Researcher: The target is the winged helix-turn-helix domain-containing protein from Alphaproteobacteria.
Target sequence: MPVPDYETMMLPVLRLFAEGATNVSACLPALKAQFGISDQEADELLPSGTMTYLSNRAHWARTYLSKAGLLSSPRRNQHVITEKGQRFLATHPARIDNTVLAQFDDFQSWVSKPRTPLDPDGRRPARR
Starting nanobody, numbered straight along the chain: QVQLQESGGGSVQAGGSLTLSCAASGYTFDIFLMGWFRQAPGKENEGVAAIEIDDGSTTYADSVKGRFTISRDNAKDTVYLRMNSLKPEDTAIYYCASSVGPRRRESSFDYWGQGTQVTVSS

A model of the two together, with the target as the first chain:
Amino acid sequence: MPVPDYETMMLPVLRLFAEGATNVSACLPALKAQFGISDQEADELLPSGTMTYLSNRAHWARTYLSKAGLLSSPRRNQHVITEKGQRFLATHPARIDNTVLAQFDDFQSWVSKPRTPLDPDGRRPARR
Amino acid sequence: QVQLQESGGGSVQAGGSLTLSCAASGYTFDIFLMGWFRQAPGKENEGVAAIEIDDGSTTYADSVKGRFTISRDNAKDTVYLRMNSLKPEDTAIYYCASSVGPRRRESSFDYWGQGTQVTVSS
């Protein structure tokens, strides 16, 4: 089955961190199994060749959850579920997406901040 | 706020070796990917090598496989590109980049170094 989009991964990723995962790489086997992702699909690289679709989309899901305050990072490349994240899971959500994340003040603050313009495919902006 | 500092560029003869370094500083907690890109005159920017910060998994462009090696230090704040068996076609400006996950694109790098020139002469 194709690798799901990053919003579809948000709830499974949050659950995996609640169950003890500390980084995205530790989540990938469970995500692959849960979504029925084949070995070939899990190994498919982004057009840039820098990372797989599976790893990239799982990292996006984790990043957005962190920006909403549902995960925090006490150390580089380590993430843990927050009290807010645990309370949110206790509501038994059916799905997490950007509409759901918009209810959190931290997420709203983050999405409204200006960011450096990026090219469409993640490459360096035009040379100087 | 992430700053990337590159070093190690220069000129070598074909068949030679160079090692590039890229140190990340500032708020590095959300970085999950670091990598090297290069741009030759008149060509598009292309990915060369990348390393996932979590588990050290690496990817390489086909044109550099077997010749280039990306690695990271124990603190995971610095990545290296060891370039062996250099060819004139490897001549380019090499850029370090890091990814924290952009809002709009799945394969975006948010932070870039200034670039370091690598020149390989025949």
Every structure and binding effect we discuss is computed from predicted structures; none has been measured.

Researcher: The first mutation is R105L, in CDR3. Arg105 of the nanobody lies against the target's Trp60 and Pro120. Might the R105L mutant be expected to bind more poorly than the starting design, which is the running best for now?

Modeller: Yes, much poorer binding is predicted, so the starting design stays. The model finds no reliable placement for the mutant, which leaves no new contacts to read. Leucine is shorter than arginine and uncharged, and that may matter, but the old contacts alone don't explain so large a drop.

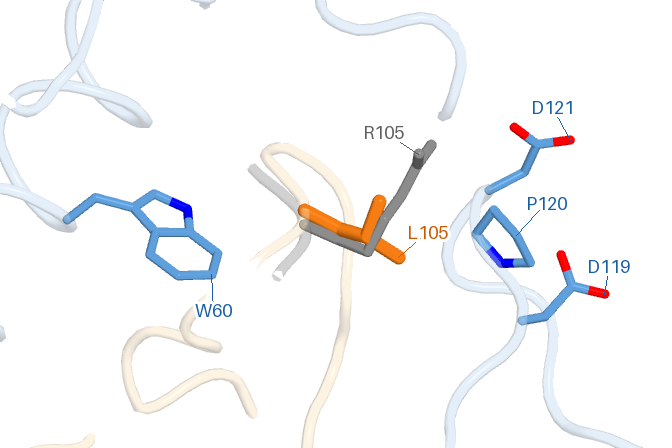
R105L, with the old side chain in gray, the new one in orange and the target's Trp60, Asp119, Pro120 and Asp121 in blue. Only one of the repeated predictions is pictured each time, with dashes for its possible hydrogen bonds; some don't hold up in repeat predictions, and the text doesn't count them.

Researcher: Next come F32Y in CDR1 and T59K in CDR2, together. Phe32 sits against the target's Met51 and His59. Thr59 lies on Gly49 and Thr50, and its side chain hydrogen-bonds to their backbone. Is this double mutant predicted to be an improvement on the running best?

Modeller: Yes, a plain improvement is predicted, and both mutations are carried forward. Tyr32 keeps the contacts with Met51 and His59, adds Trp60, and hydrogen-bonds to Asn56 and Trp60. Lys59 gives up the threonine's hydrogen bonds and rests on Leu45 and Thr50. Tyrosine's hydroxyl, on a ring much like phenylalanine's, probably helps, but the two mutations came together and their shares can't be separated.

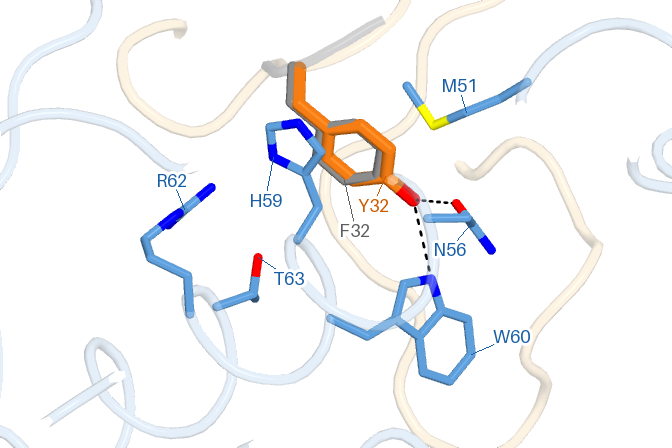
F32Y beside the target's Met51, Asn56, His59 and Trp60.

Researcher: So if I introduce D30S and D55G, does predicted binding go down? Asp30 in CDR1 forms salt bridges with the target's Arg62 and Lys67, and its backbone hydrogen-bonds to Arg62. Asp55 in CDR2 only grazes Ser25.

Modeller: Yes, it drops sharply in the predictions, and the running best is unchanged. The mutant has no dependable modelled pose. Serine carries no charge to pair with Arg62 and Lys67, which is a likely reason, though D55G was present too and its part is unknown.

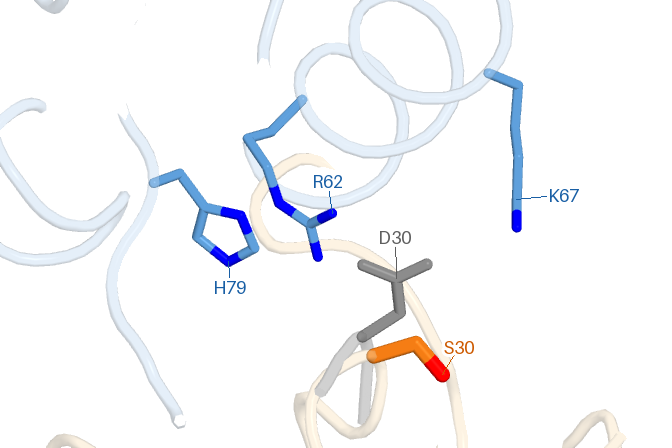
D30S, laid onto the earlier design's pose, near the target's Arg62, Lys67 and His79.

Researcher: Now Y32N alone. Tyr32 touches the target's Met51, His59 and Trp60 and hydrogen-bonds to Asn56 and Trp60. Is Y32N predicted to be favourable or unfavourable for binding?

Modeller: Strongly unfavourable, by prediction, so Tyr32 stays. No trustworthy pose comes out for the mutant. Asparagine is polar but smaller and has no aromatic ring, so it probably can't cover Met51, His59 and Trp60 as tyrosine does.

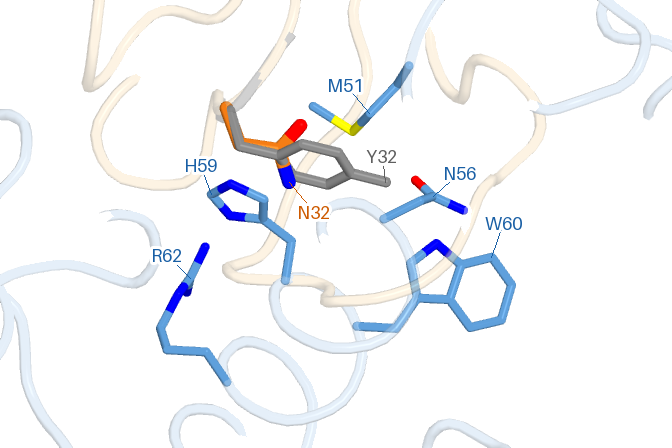
Y32N, laid onto the earlier design's pose, near the target's Met51, Asn56, His59 and Trp60.

Researcher: Two CDR3 mutations follow, P102R and E106H. Pro102 rests on the target's Trp60, and its backbone hydrogen-bonds to Tyr64. Glu106 forms a salt bridge with Arg57, and its backbone hydrogen-bonds to Asn56. Might this double mutant be expected to bind more poorly?

Modeller: Yes, far poorer binding is predicted, and neither mutation is kept. Again the model can't place the mutant with any certainty. Histidine lacks glutamate's full negative charge, so losing the partner for Arg57 is a reasonable suspicion, but P102R may be just as responsible.

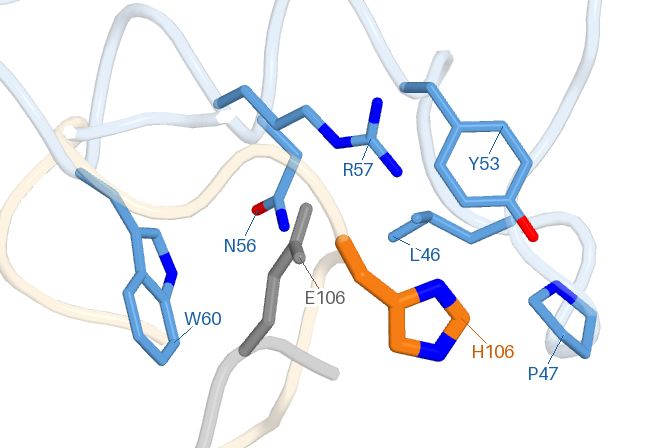
E106H, laid onto the earlier design's pose, near the target's Tyr53, Asn56, Arg57 and Trp60.

Researcher: Then T28W in CDR1 with D54Q in CDR2. Thr28 makes only slight contact with the target's Arg76. Asp54 sits against Asn23 and Ser25, and its side chain hydrogen-bonds to the backbone of Val24 and Ser25. Is this pair predicted to improve on the running best?

Modeller: No, it is predicted to be a large step backward, and the running best stands. The mutant's modelled position is too uncertain to interpret. Glutamine is longer than aspartate and uncharged, so it may not fit the same hydrogen bonds, while the bulky tryptophan is an equally open suspect.

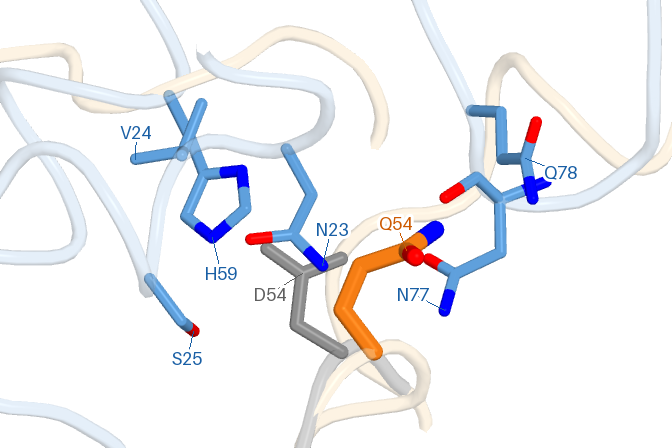
D54Q, laid onto the earlier design's pose, near the target's Asn23, Val24 and Ser25.

Researcher: So if I introduce Y27F in CDR1 and S108G in CDR3, does predicted binding go down? Tyr27 just meets the target's Ser73, and the side chain of Ser108 hydrogen-bonds to the backbone of Asp119.

Modeller: Yes, it falls a long way in the predictions, and both mutations are dropped. No pose can be relied on here. Glycine has no side chain with which to make the Ser108 hydrogen bond, but that one loss hardly accounts for so large a fall, and the two mutations aren't separated.

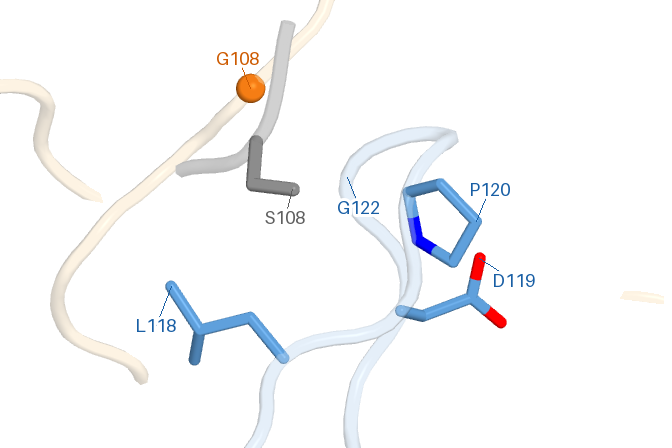
S108G, laid onto the earlier design's pose, near the target's Leu118, Asp119, Pro120 and Gly122.

Researcher: Position 32 returns with Y32S, joined by R103Q in CDR3. Tyr32 has the contacts already described. Arg103 lies along the target's Trp110, Val111 and Arg115, and its side chain hydrogen-bonds to the backbone of Trp110, Val111 and Lys113. Is the pair predicted to be favourable or unfavourable?

Modeller: Very unfavourable, by prediction, so the running best keeps Tyr32 and Arg103. The model gives no firm placement. Serine, like asparagine, is small and has no ring, which fits the earlier loss at position 32. What R103Q contributes can't be told from this pair.

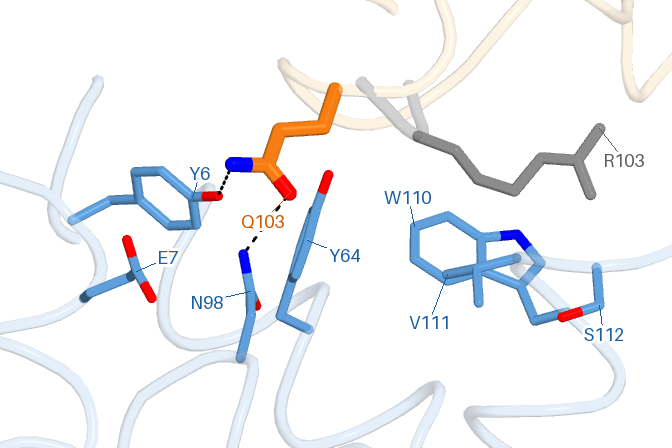
R103Q near the target's Tyr64, Trp110, Val111 and Ser112.

Researcher: F29L is a single mutation in CDR1. Phe29 lies over the target's Ser73, Arg75 and Arg76. Might the F29L mutant be expected to bind more poorly?

Modeller: No, binding is predicted to be about the same, and without a gain the running best stays as it is. Leu29 holds on to Arg76 only. Leucine is still hydrophobic, though smaller, which may be enough here.

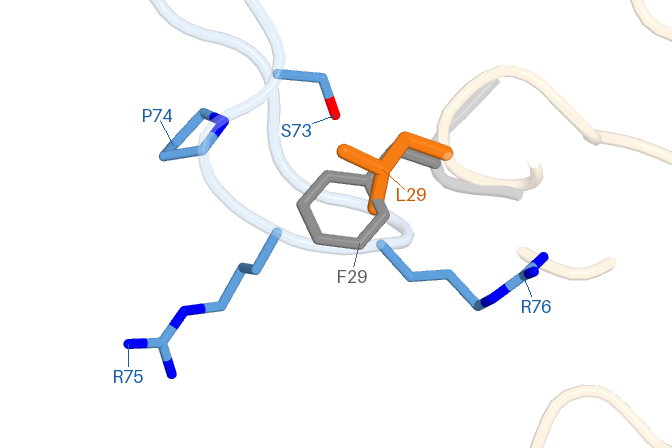
F29L near the target's Ser73, Pro74, Arg75 and Arg76.

Researcher: D54Q comes back, this time with R105V. Asp54 still has its hydrogen bonds to the backbone of the target's Val24 and Ser25, while Arg105 now has only light contact with Trp60 and Pro120. Is this mutant predicted to improve on the running best?

Modeller: No, a large step backward is predicted, and nothing is carried forward. The mutant has no settled pose. Both mutations remove a charge. Each position has now been in a losing mutant twice, but D54Q has never been tried alone, so the blame stays shared.

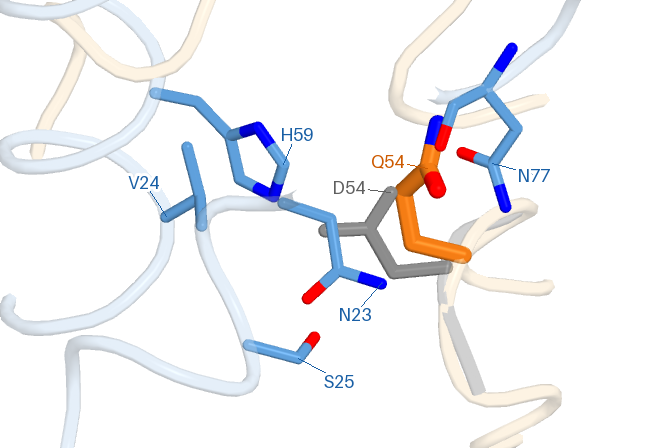
D54Q, laid onto the earlier design's pose, near the target's Asn23, Val24, Ser25 and His59.

Researcher: So if I introduce G101A and P102N, neighbours in CDR3, does predicted binding go down? Gly101 skims the target's Trp60, Thr63, Tyr64 and Trp110. Pro102 rests on Trp60, with its backbone hydrogen-bonded to Tyr64.

Modeller: No, it goes up plainly in the predictions, and the double mutant becomes the running best. Ala101 now sits firmly against Trp60 and Thr63, perhaps because its methyl group adds a little surface. Asn102 has only light contact with Trp60 and Arg115, and the backbone hydrogen bond to Tyr64 is gone. With contacts lost as well as gained, they don't fully explain the improvement.

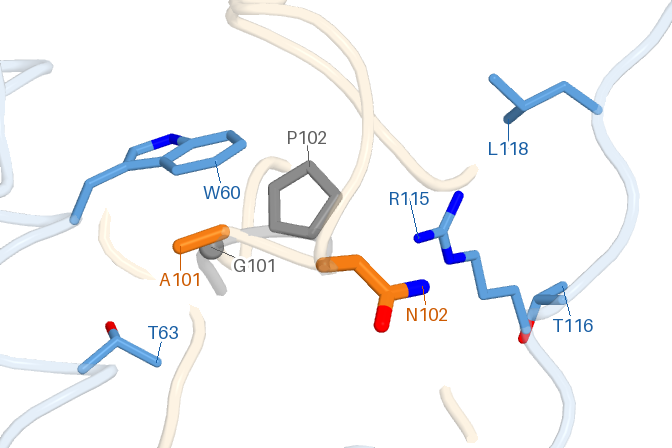
G101A and P102N near the target's Trp60, Thr63, Arg115 and Thr116.

Researcher: Position 29 again, with F29H. In the running best, Phe29 now touches only the target's Arg76. Is F29H predicted to be favourable or unfavourable for binding?

Modeller: Favourable, by prediction, and a clear gain, so His29 is carried forward. Its side chain hydrogen-bonds to both the side chain and the backbone of Ser73, and it lies against Ser73, Arg75 and Arg76. Histidine is both aromatic and polar, so it can probably cover this patch and hydrogen-bond to it as well. This was a single mutation, so the predicted gain belongs to it.

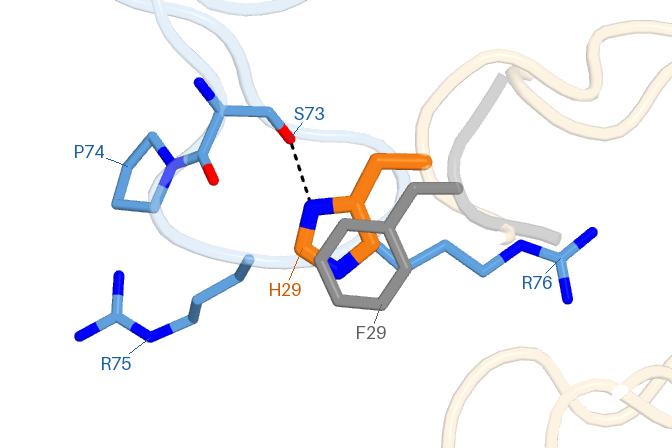
F29H near the target's Ser73, Pro74, Arg75 and Arg76.

Researcher: E52L is in CDR2. Glu52 lies against the target's Met51 and hydrogen-bonds to Ser55. Might the E52L mutant be expected to bind more poorly?

Modeller: Yes, much more poorly, according to the predictions, so Glu52 remains. Leu52 makes only faint contact with Met51, Ser55 and His59. Leucine can't hydrogen-bond through its side chain, which probably costs the link to Ser55. Elsewhere, the nanobody's Gln39 and Arg105 lose hydrogen bonds to the target's Arg124 and Asp121.

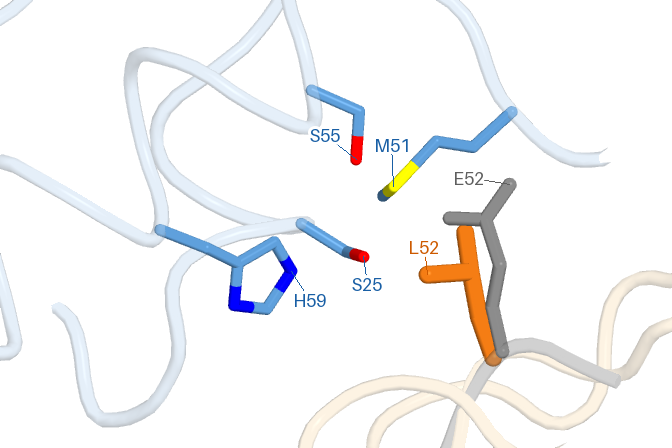
E52L near the target's Ser25, Met51, Ser55 and His59.

Researcher: S107E is in CDR3, where Ser107 rests on the target's Leu46. Is the S107E mutant predicted to be an improvement on the running best?

Modeller: No, the two are predicted to be roughly equal, so Ser107 stays. Glu107 reaches Leu46 and Pro47 and hydrogen-bonds to the side chain and backbone of Ser48. The contacts don't show why these additions bring no predicted gain.

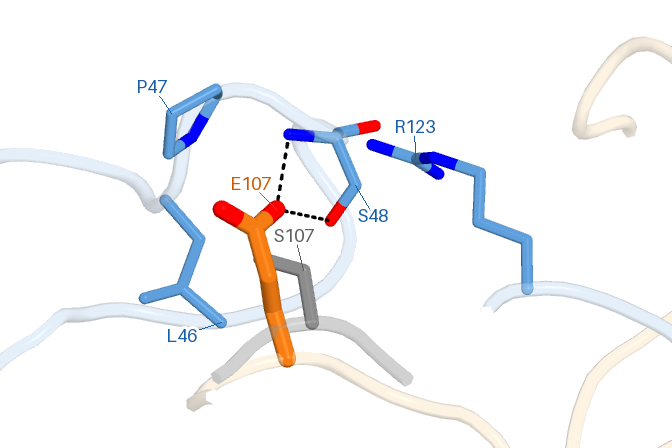
S107E near the target's Leu46, Pro47, Ser48 and Arg123.

Researcher: So if I introduce K59G in CDR2 and D110P in CDR3, does predicted binding go down? Lys59 rests on the target's Leu45 and Thr50, and Asp110 just reaches Leu118.

Modeller: Yes, it drops heavily in the predictions, and both mutations are rejected. No pose is clear enough to read. Glycine has no side chain to cover Leu45 and Thr50, which may contribute, but D110P can't be ruled out as the cause.

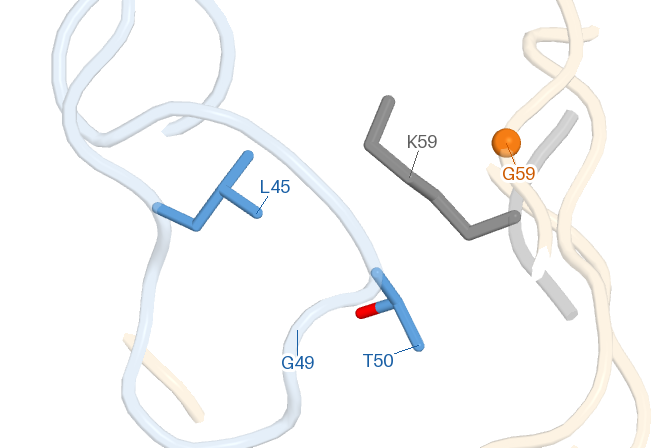
K59G near the target's Leu45, Gly49 and Thr50.

Researcher: Which design ends up as the overall best?

Modeller: The F29H mutant, which also carries F32Y, T59K, G101A and P102N. It is predicted to bind far better than the starting design.
Final sequence: QVQLQESGGGSVQAGGSLTLSCAASGYTHDIYLMGWFRQAPGKENEGVAAIEIDDGSTKYADSVKGRFTISRDNAKDTVYLRMNSLKPEDTAIYYCASSVANRRRESSFDYWGQGTQVTVSS

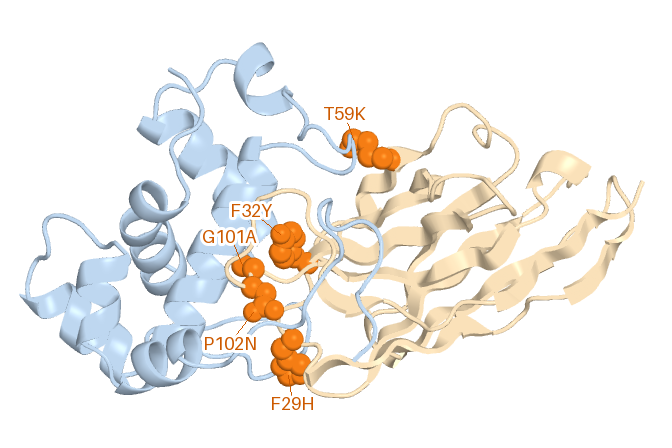
The whole final complex, with the target in pale blue, the nanobody in pale orange and the side chains that differ from the start as orange spheres.

Researcher: What does this target want from a binder?

Modeller: The predictions favor an aromatic side chain that can also hydrogen-bond at two CDR1 positions. Tyrosine at 32 meets Met51, Asn56, His59 and Trp60, and small polar replacements there are best avoided. Histidine at 29 suits Ser73 and the arginines beside it, though phenylalanine and leucine are tolerated.

Much of the target's surface here is basic, so acidic residues are worth keeping: Asp30 facing Arg62 and Lys67, and Glu106 facing Arg57. Both were lost only alongside other mutations, so that advice is tentative. Glu52 has firmer support, since swapping it alone for leucine is predicted to be costly. Asp54, with its hydrogen bonds to the backbone of Val24 and Ser25, looks worth keeping, but it too was only tested in pairs.

In CDR3, the predictions favor keeping Arg105, which failed as leucine alone and as valine in a pair. Arg103, which hydrogen-bonds to the backbone around Trp110, is probably best left too. Small residues suit 101 and 102, at least as the Ala-Asn pair, and position 107 accepts serine or glutamate. At 59, a lysine over Leu45 and Thr50 looks better than glycine, though neither change there was tested alone.